# Fitting a helical minibinder to a DUF6916 domain

How can a small helical protein hold on to a surface where greasy and charged groups sit side by side? At this site, on a DUF6916 domain-containing protein from Flavisolibacter, strands mix valines with glutamates, and the neighbouring loops present tyrosine, methionine and glutamine. Burying nonpolar atoms is favorable, but stripping water from polar ones is costly unless they find new partners.

Target sequence: MEVALQLLTASDFQSQVSKDFSIHFPNEVATAQLVKVVEMPPYANVERKPFSILLQTTQKDHYYQQAIYTIEQPALGSMQIFLVPVECNEAGMQYEAVFS

Starting binder, 86 residues: RTLREVLKILKDNPEVARAIKERIKRAIRFLPEYREELEEFVEALEELQEEGVDVEELFEEGRLKIELGANSPIARMAGLSALFNQ

Here is the predicted structure of the unmutated complex.
Amino acid sequence: MEVALQLLTASDFQSQVSKDFSIHFPNEVATAQLVKVVEMPPYANVERKPFSILLQTTQKDHYYQQAIYTIEQPALGSMQIFLVPVECNEAGMQYEAVFS
Amino acid sequence: RTLREVLKILKDNPEVARAIKERIKRAIRFLPEYREELEEFVEALEELQEEGVDVEELFEEGRLKIELGANSPIARMAGLSALFNQ
Repeated sequence: MEVALQLLTASDFQSQVSKDFSIHFPNEVATAQLVKVVEMPPYANVERKPFSILLQTTQKDHYYQQAIYTIEQPALGSMQIFLVPVECNEAGMQYEAVFS
Repeated sequence: RTLREVLKILKDNPEVARAIKERIKRAIRFLPEYREELEEFVEALEELQEEGVDVEELFEEGRLKIELGANSPIARMAGLSALFNQ
């Protein structure tokens, strides 16, 4: 079931840190671990605090460009999230999503 | 809101501007098609923190030529969409 992104909060993701997410890329479905959730400083006039999530994959010799991908997590359901590649470390490529 | 209005908010909230700049700087090498626009935006944010520089000066002097809205890829990637939708 698809989830309305505006209803998700940082706490919803914080409960899933270190858990596996499935990301549907064009040529593969990759497993990514949620590494952290970062809340942005509050500013006036926003209903939901902006936050970001960082997803760790094991992709070492390739990555996928920024785009909207379907992401699934058992506790959260299916989500359409704009992901951006932001870092490649020893474990693989990391992607970030910003909820604002 | 317009880009001008968003920049005024960011000028008044330097901690938010810093977070946005850091996010952009991490991602920029993976976004070659947006590099020039992202660098221009980061420079504008840095200039707005200088005394005596305001948002209108950036546009009138041609220092900032990009246009952004809530659905622009740069706005979505940087976490700016909510500011445009207010």

Every structure and outcome here is computed, and none has been confirmed by experiment. Each round makes replacements in the baseline, the best binder so far, and compares the variant against it.

## Round 1: R26F

Is the binder predicted to become less sticky toward the target with R26F?

Result: Yes, less sticky, and the baseline stands. Arg26, in binder helix 2, forms a salt bridge with target Glu96. With phenylalanine, the binder has no reliable placement, probably because the ring cannot pair with that negative charge.

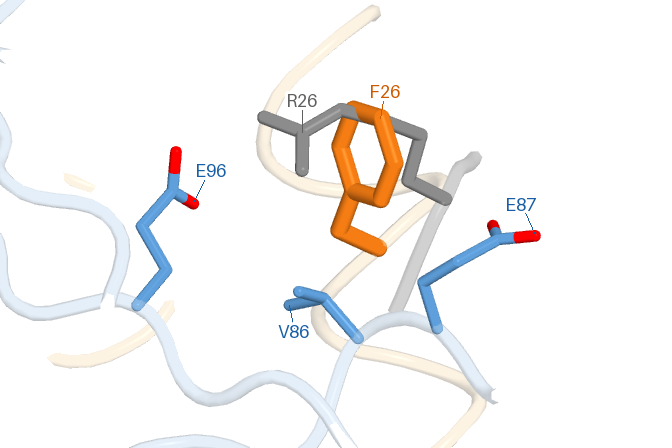
R26F overlaid on the baseline pose near target Val86, Glu87 and Glu96, with the old side chain gray, the new one orange and target residues blue. Only one of the repeated predictions is pictured each time, with dashes for its possible hydrogen bonds; the text follows the consensus of the predictions, so the two can differ.

## Round 2: L31M

Will L31M let the binder engage the target more strongly?

Result: Yes, far more strongly in the prediction, so Met31 enters the baseline. In this binder loop, leucine rests against target Gln66 and Val84, while methionine keeps only Gln66. Its flexible, unbranched chain may fit more easily, but the contacts alone do not explain the gain.

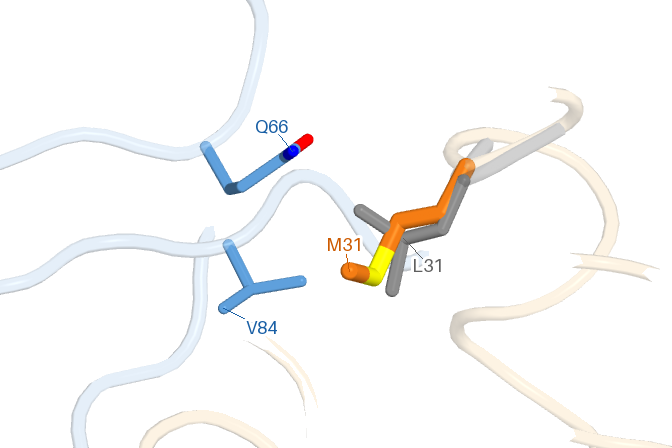
L31M beside target Gln66 and Val84.

## Round 3: E33F

Does E33F make the modelled association less stable?

Result: Yes, much less stable, and it is dropped. Glu33, in the same binder loop, hydrogen-bonds to target Gln66. The variant's position on the target is uncertain; a nonpolar ring may be ill suited to this polar spot.

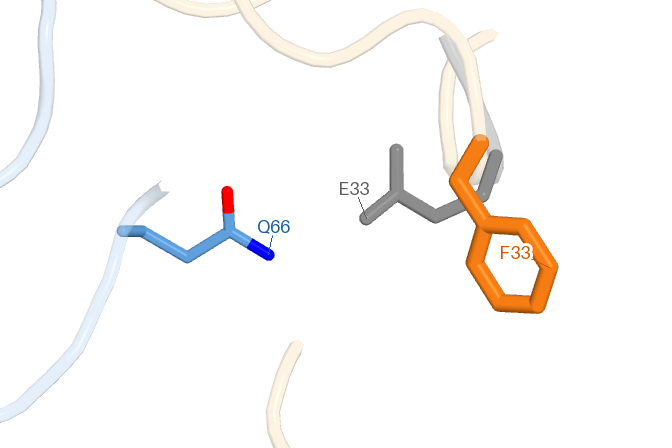
E33F overlaid on the baseline pose near target Gln66.

## Round 4: F30L + E33Y

Does F30L + E33Y strengthen predicted binding?

Result: No, binding gets far weaker, and neither replacement stays. Phe30, in binder helix 2, lies against target Tyr63, Pro85, Val86, Glu87 and Met93. Leucine offers that patch less surface, while tyrosine displaces the binder glutamate that bonds to target Gln66. No dependable complex emerges, and either change could be responsible.

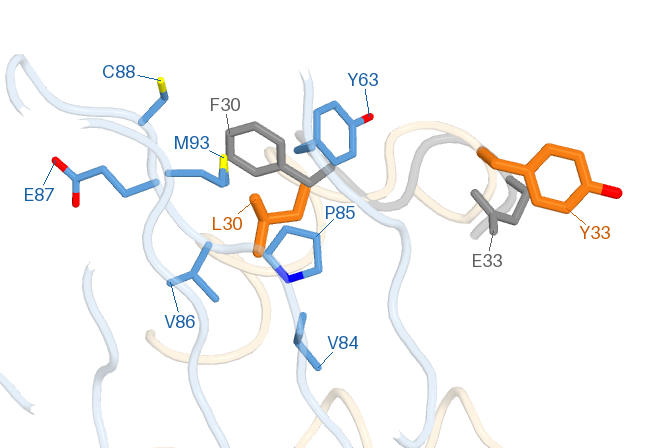
F30L + E33Y overlaid on the baseline pose near target Tyr63, Pro85, Val86 and Met93.

## Round 5: R1M + F30K

Is binding expected to be worse or better with R1M + F30K?

Result: Far worse, so the baseline holds. The binder's N-terminal Arg1 has no lasting target contact, whereas Lys30 substitutes a charge for a well-packed ring. That makes Lys30 the likelier reason the variant finds no clear pose, though it is not tested alone.

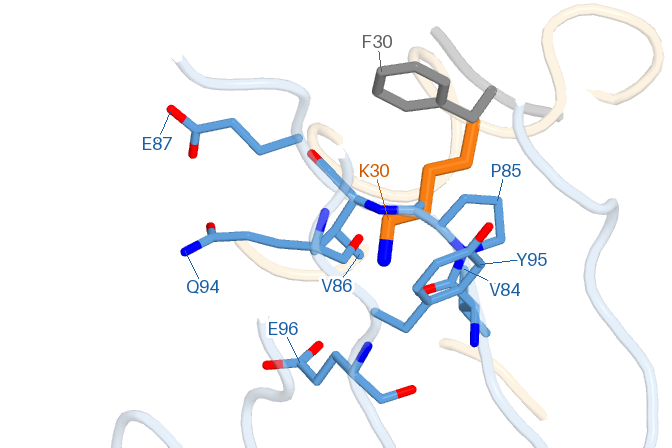
F30K overlaid on the baseline pose near target Pro85, Val86, Glu87 and Glu96.

## Round 6: A27V + R76F + G79R + L83Q

With A27V + R76F + G79R + L83Q, does the binder become less sticky?

Result: Yes, far less sticky by prediction, and the set is discarded. In the baseline binder, Ala27 (helix 2) grazes target Val84, Pro85 and Val86, and Arg76 (helix 5) leans on target Phe82. The backbone of binder loop residue Gly79 hydrogen-bonds to target Tyr43, which binder Leu83 (helix 6) also touches. With size and polarity changing together, the pose becomes unreliable and no single cause can be assigned.

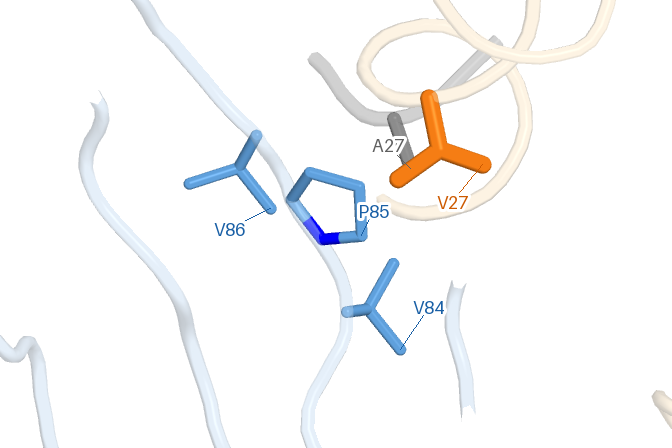
A27V beside target Val84, Pro85 and Val86.

## Round 7: V16I + F30L

Will V16I + F30L give stronger modelled engagement?

Result: No, much weaker, and both are set aside. Ile16 enlarges a helix 2 valine that meets target Tyr43, while Leu30 again removes the binder's ring. The binder cannot be placed with confidence. Losing Phe30 is the common thread with rounds 4 and 5, although always alongside another change.

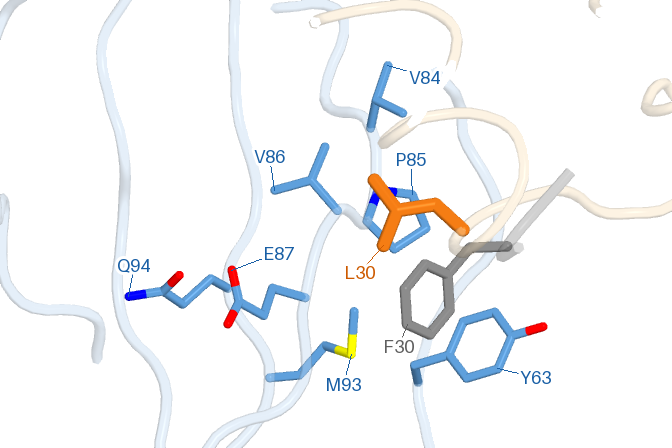
F30L overlaid on the baseline pose near target Tyr63, Pro85, Val86 and Met93.

## Round 8: A19M

Does A19M make the association less stable?

Result: No, it is computed to become more stable, and Met19 joins the baseline. Ala19, in binder helix 2, makes no consistent contact, but methionine reaches target Met40. Binder Val16 now meets Met40 too, and binder Ile9 gains target Tyr43 and Ala44. The longer side chain plausibly fills a nonpolar gap beside this target loop.

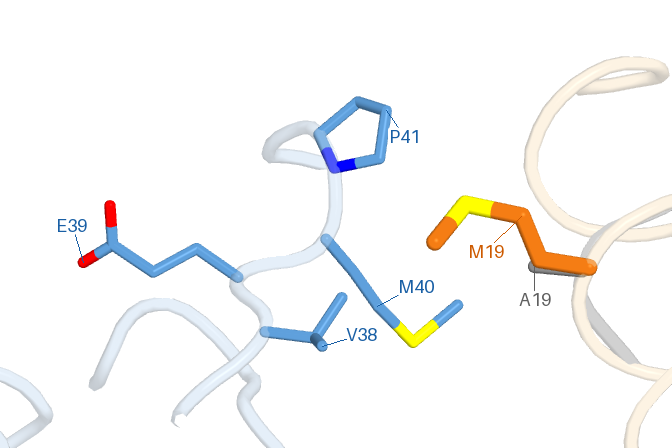
A19M beside target Val38, Glu39, Met40 and Pro41.

## Round 9: R23H

Does R23H strengthen binding to the target?

Result: No, predicted binding gets far weaker, so Arg23 stays. This arginine in binder helix 2 lies against target Glu96 and Val98 and forms a salt bridge with Glu96. Histidine keeps both neighbours and adds Val84, but offers Glu96 only a hydrogen bond. Elsewhere, binder Met77 gains target Phe82 and binder Arg76 loses target Ile68. Extra packing apparently cannot replace the charge pair.

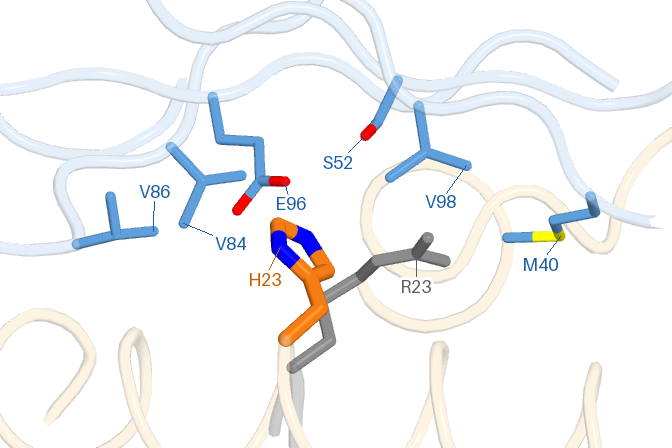
R23H beside target Val84, Glu96 and Val98.

## Round 10: V53E

Is modelled binding worse or better with V53E?

Result: Neither; it is about the same, and the baseline is kept. Neither valine nor glutamate at this binder loop position makes steady target contact, which probably explains why the new charge matters little.

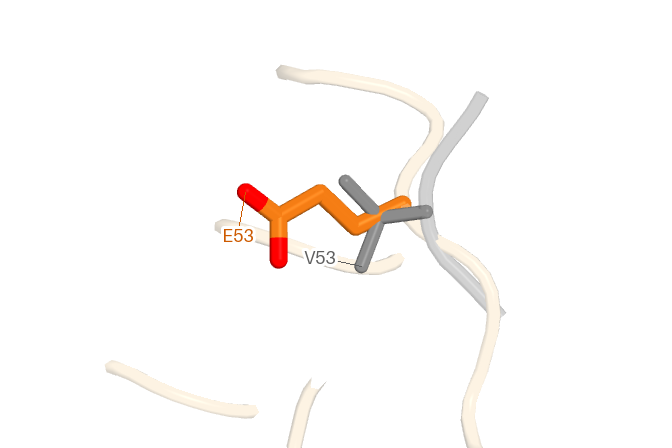
V53E, with no target residue close enough to draw.

## Round 11: G79K

Does G79K leave the binder less sticky?

Result: Yes, it is expected to be far less sticky, and glycine remains. Binder Gly79 now just brushes target Tyr43, Val98 and Ser100. With lysine, no trustworthy pose is found. The loop may lack room for a side chain, or need a backbone shape that favors glycine.

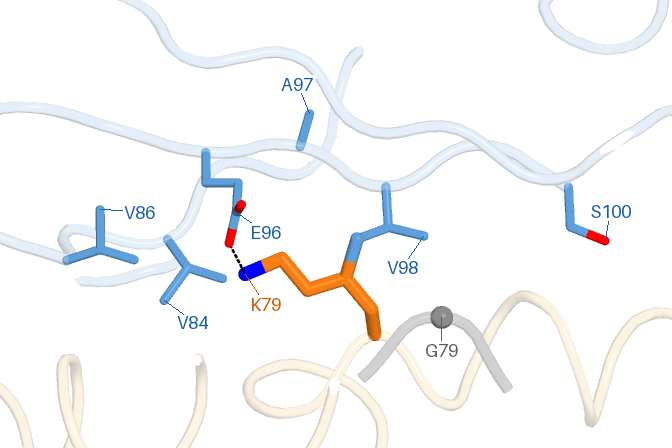
G79K overlaid near target Val84, Glu96, Val98 and Ser100.

## Round 12: Q49I + L83V

Will Q49I + L83V let the binder engage more strongly?

Result: Yes, more strongly as modelled, and both are carried forward. Position 49, in binder helix 3, has no steady target contact before or after. Binder Val83 keeps leucine's contact with target Tyr43 and adds Ala44. Closer nonpolar packing could help, but so could an effect of Ile49 on the binder's fold.

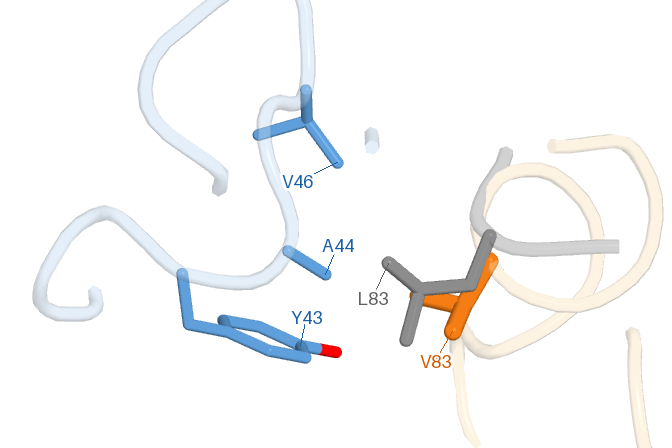
L83V beside target Tyr43, Ala44 and Val46.

## Round 13: T2S

Does T2S make the predicted association less stable?

Result: No, stability is about the same, so the baseline is unchanged. Neither small hydroxyl side chain at the binder's N-terminus holds on to the target. Binder Asn13 picks up a contact with target Tyr43, without evident benefit.

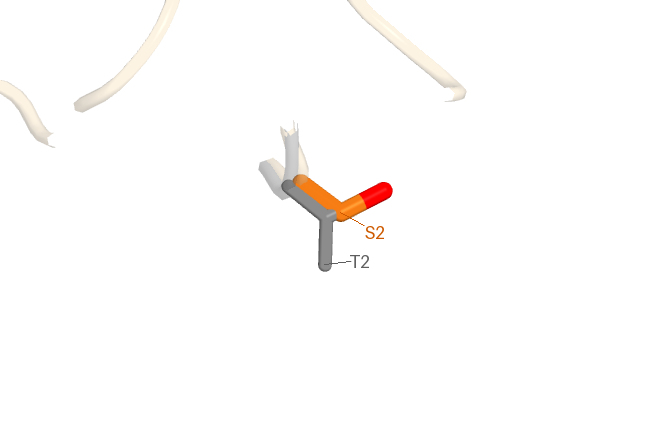
T2S, with no target residue close enough to draw.

## Round 14: T2S + M31L + L38A + V83L

Does T2S + M31L + L38A + V83L strengthen binding?

Result: Yes, computed binding strengthens, and this becomes the baseline. Binder Ser2 and Ala38 (helix 3), like their predecessors, make no steady target contact. The restored Leu31 only skims target Gln65 and Gln66, and the restored Leu83 keeps target Tyr43 but not Ala44.

The interface also shifts. Backbone hydrogen bonds appear from binder Phe30 to target Tyr63 and from binder Pro73 to target Gln66, and binder Asn13 meets Tyr43. Binder Ile9 leaves Tyr43, Val16 leaves Met40, and Glu33 loses its bond to Gln66, which evidently is dispensable here. The backbone bonds may explain the gain, but no single replacement earns the credit.

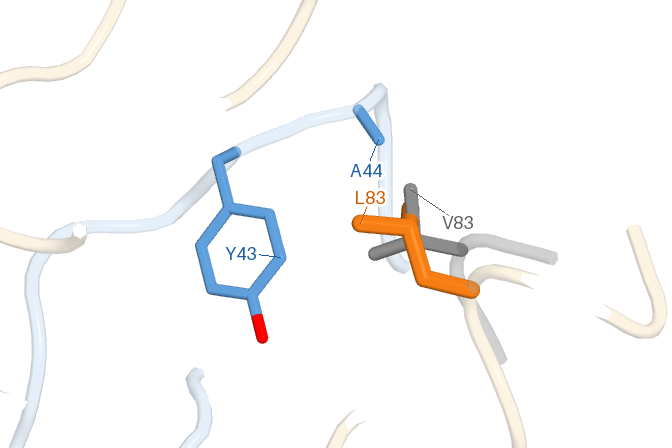
V83L beside target Tyr43 and Ala44.

## Round 15: A27V

Is binding worse or better with A27V alone?

Result: Far worse in the prediction, so alanine is retained. Both side chains at this helix 2 position touch target Val86. With valine, however, binder Arg23 loses target Val98 and binder Phe30 loses its backbone bond to target Tyr63. The extra bulk seems to wedge the helix away.

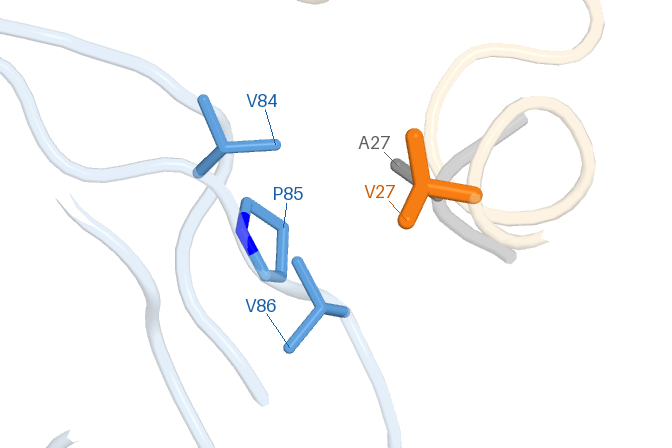
A27V beside target Val84, Pro85 and Val86.

## Round 16: R26E

Is the R26E binder predicted to be less sticky?

Result: Yes, far less sticky, and Arg26 stays. Glutamate puts a negative charge where the binder had a salt bridge to target Glu96, and no convincing pose results. Repulsion is a likely cause, and together with round 1 this suggests a need for positive charge.

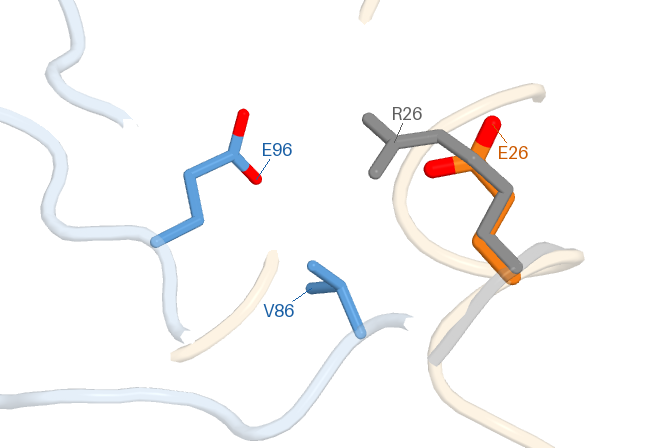
R26E overlaid on the baseline pose near target Val86 and Glu96.

## Round 17: L31I

Will L31I let the binder engage the target more strongly?

Result: No, modelled engagement is far weaker, and leucine is kept. Binder Leu31 lightly touches target Gln65 and Gln66; isoleucine grazes only Gln66. So small a contact change hardly explains the drop. Unlike leucine or methionine, isoleucine branches next to the backbone, which may strain the loop.

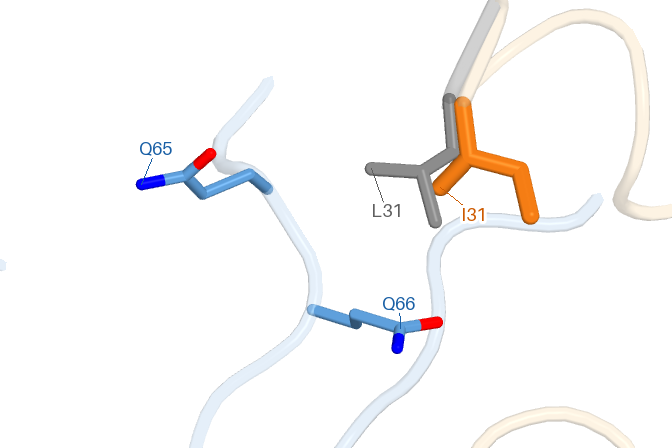
L31I beside target Gln65 and Gln66.

## Round 18: G79H

Does G79H make the computed association less stable?

Result: Yes, much less stable, and it is not adopted. Binder Gly79 only skirts target Tyr43, Val98 and Ser100, whereas histidine presses against Phe82, Val84, Ala97 and Val98. As with lysine, a side chain may crowd the site or distort the loop, so more contact need not mean better fit.

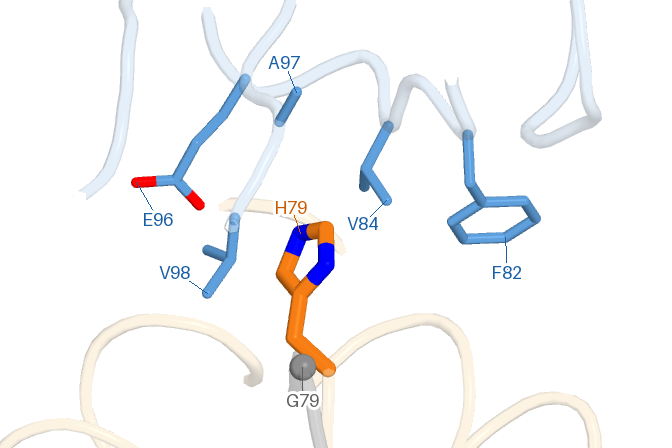
G79H beside target Phe82, Val84, Ala97 and Val98.

## Round 19: M77Y

Does M77Y strengthen predicted binding?

Result: No, binding gets far weaker, and Met77 remains. In binder helix 5, methionine lightly touches target Gln66, Phe82 and Val84. Tyrosine settles against Val84 and Val86 and hydrogen-bonds to Glu96, while binder Ile9 and Leu31 gain packing on target Tyr43 and Gln66, respectively. Yet the backbone bonds from binder Phe30 to target Tyr63 and from binder Pro73 to target Gln66 vanish, suggesting that the ring unseats the binder.

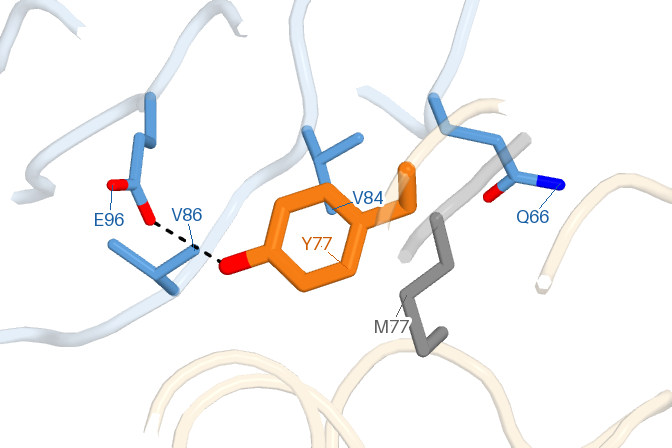
M77Y beside target Gln66, Val84, Val86 and Glu96.

## What this target wants from a binder

The best design comes from round 14. It carries T2S + A19M + L38A + Q49I relative to the start, has a confidently modelled interface, and is predicted to bind far better.

Final binder: RSLREVLKILKDNPEVARMIKERIKRAIRFLPEYREEAEEFVEALEELIEEGVDVEELFEEGRLKIELGANSPIARMAGLSALFNQ

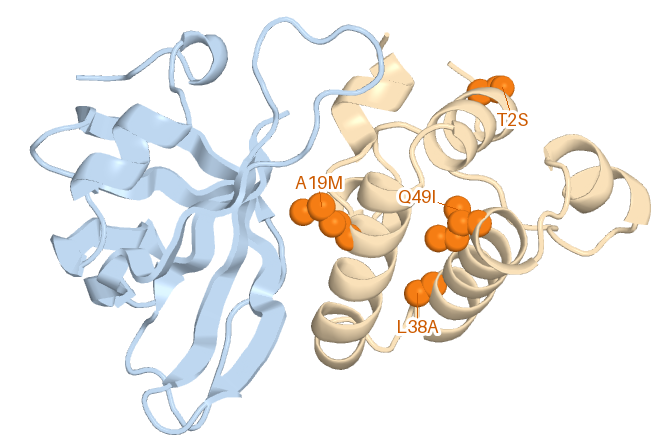
The final complex, with the target pale blue, the binder pale orange and side chains that differ from the start as orange spheres.

The predictions favor an interface carried by binder helix 2. Arg23 and Arg26 supply positive charge to target Glu96. Phe30 spreads an aromatic ring over target Tyr63, Pro85, Val86, Glu87 and Met93, with backbone bonds to Tyr63 and Gln65. Binder Pro73 adds a backbone bond to target Gln66, and binder Arg76 rests on target Phe82.

Along the target loop from Met40 to Ala44, they favor mainly nonpolar cover: binder Met19 on Met40, Val16 on Pro41 and Tyr43, Ile9 on Ala44, and leucine or valine at position 83 on Tyr43. Binder position 31 accommodates methionine or leucine, depending on context.

In the binder, the predictions argue against removing either helix 2 arginine that pairs with Glu96, enlarging Ala27 or Gly79, placing isoleucine at 31, or putting a ring at 33 or 77. Replacing Phe30 also looks risky. Added bulk is favored where it appears to fill a gap, and disfavored where it disturbs existing charge pairs or backbone bonds.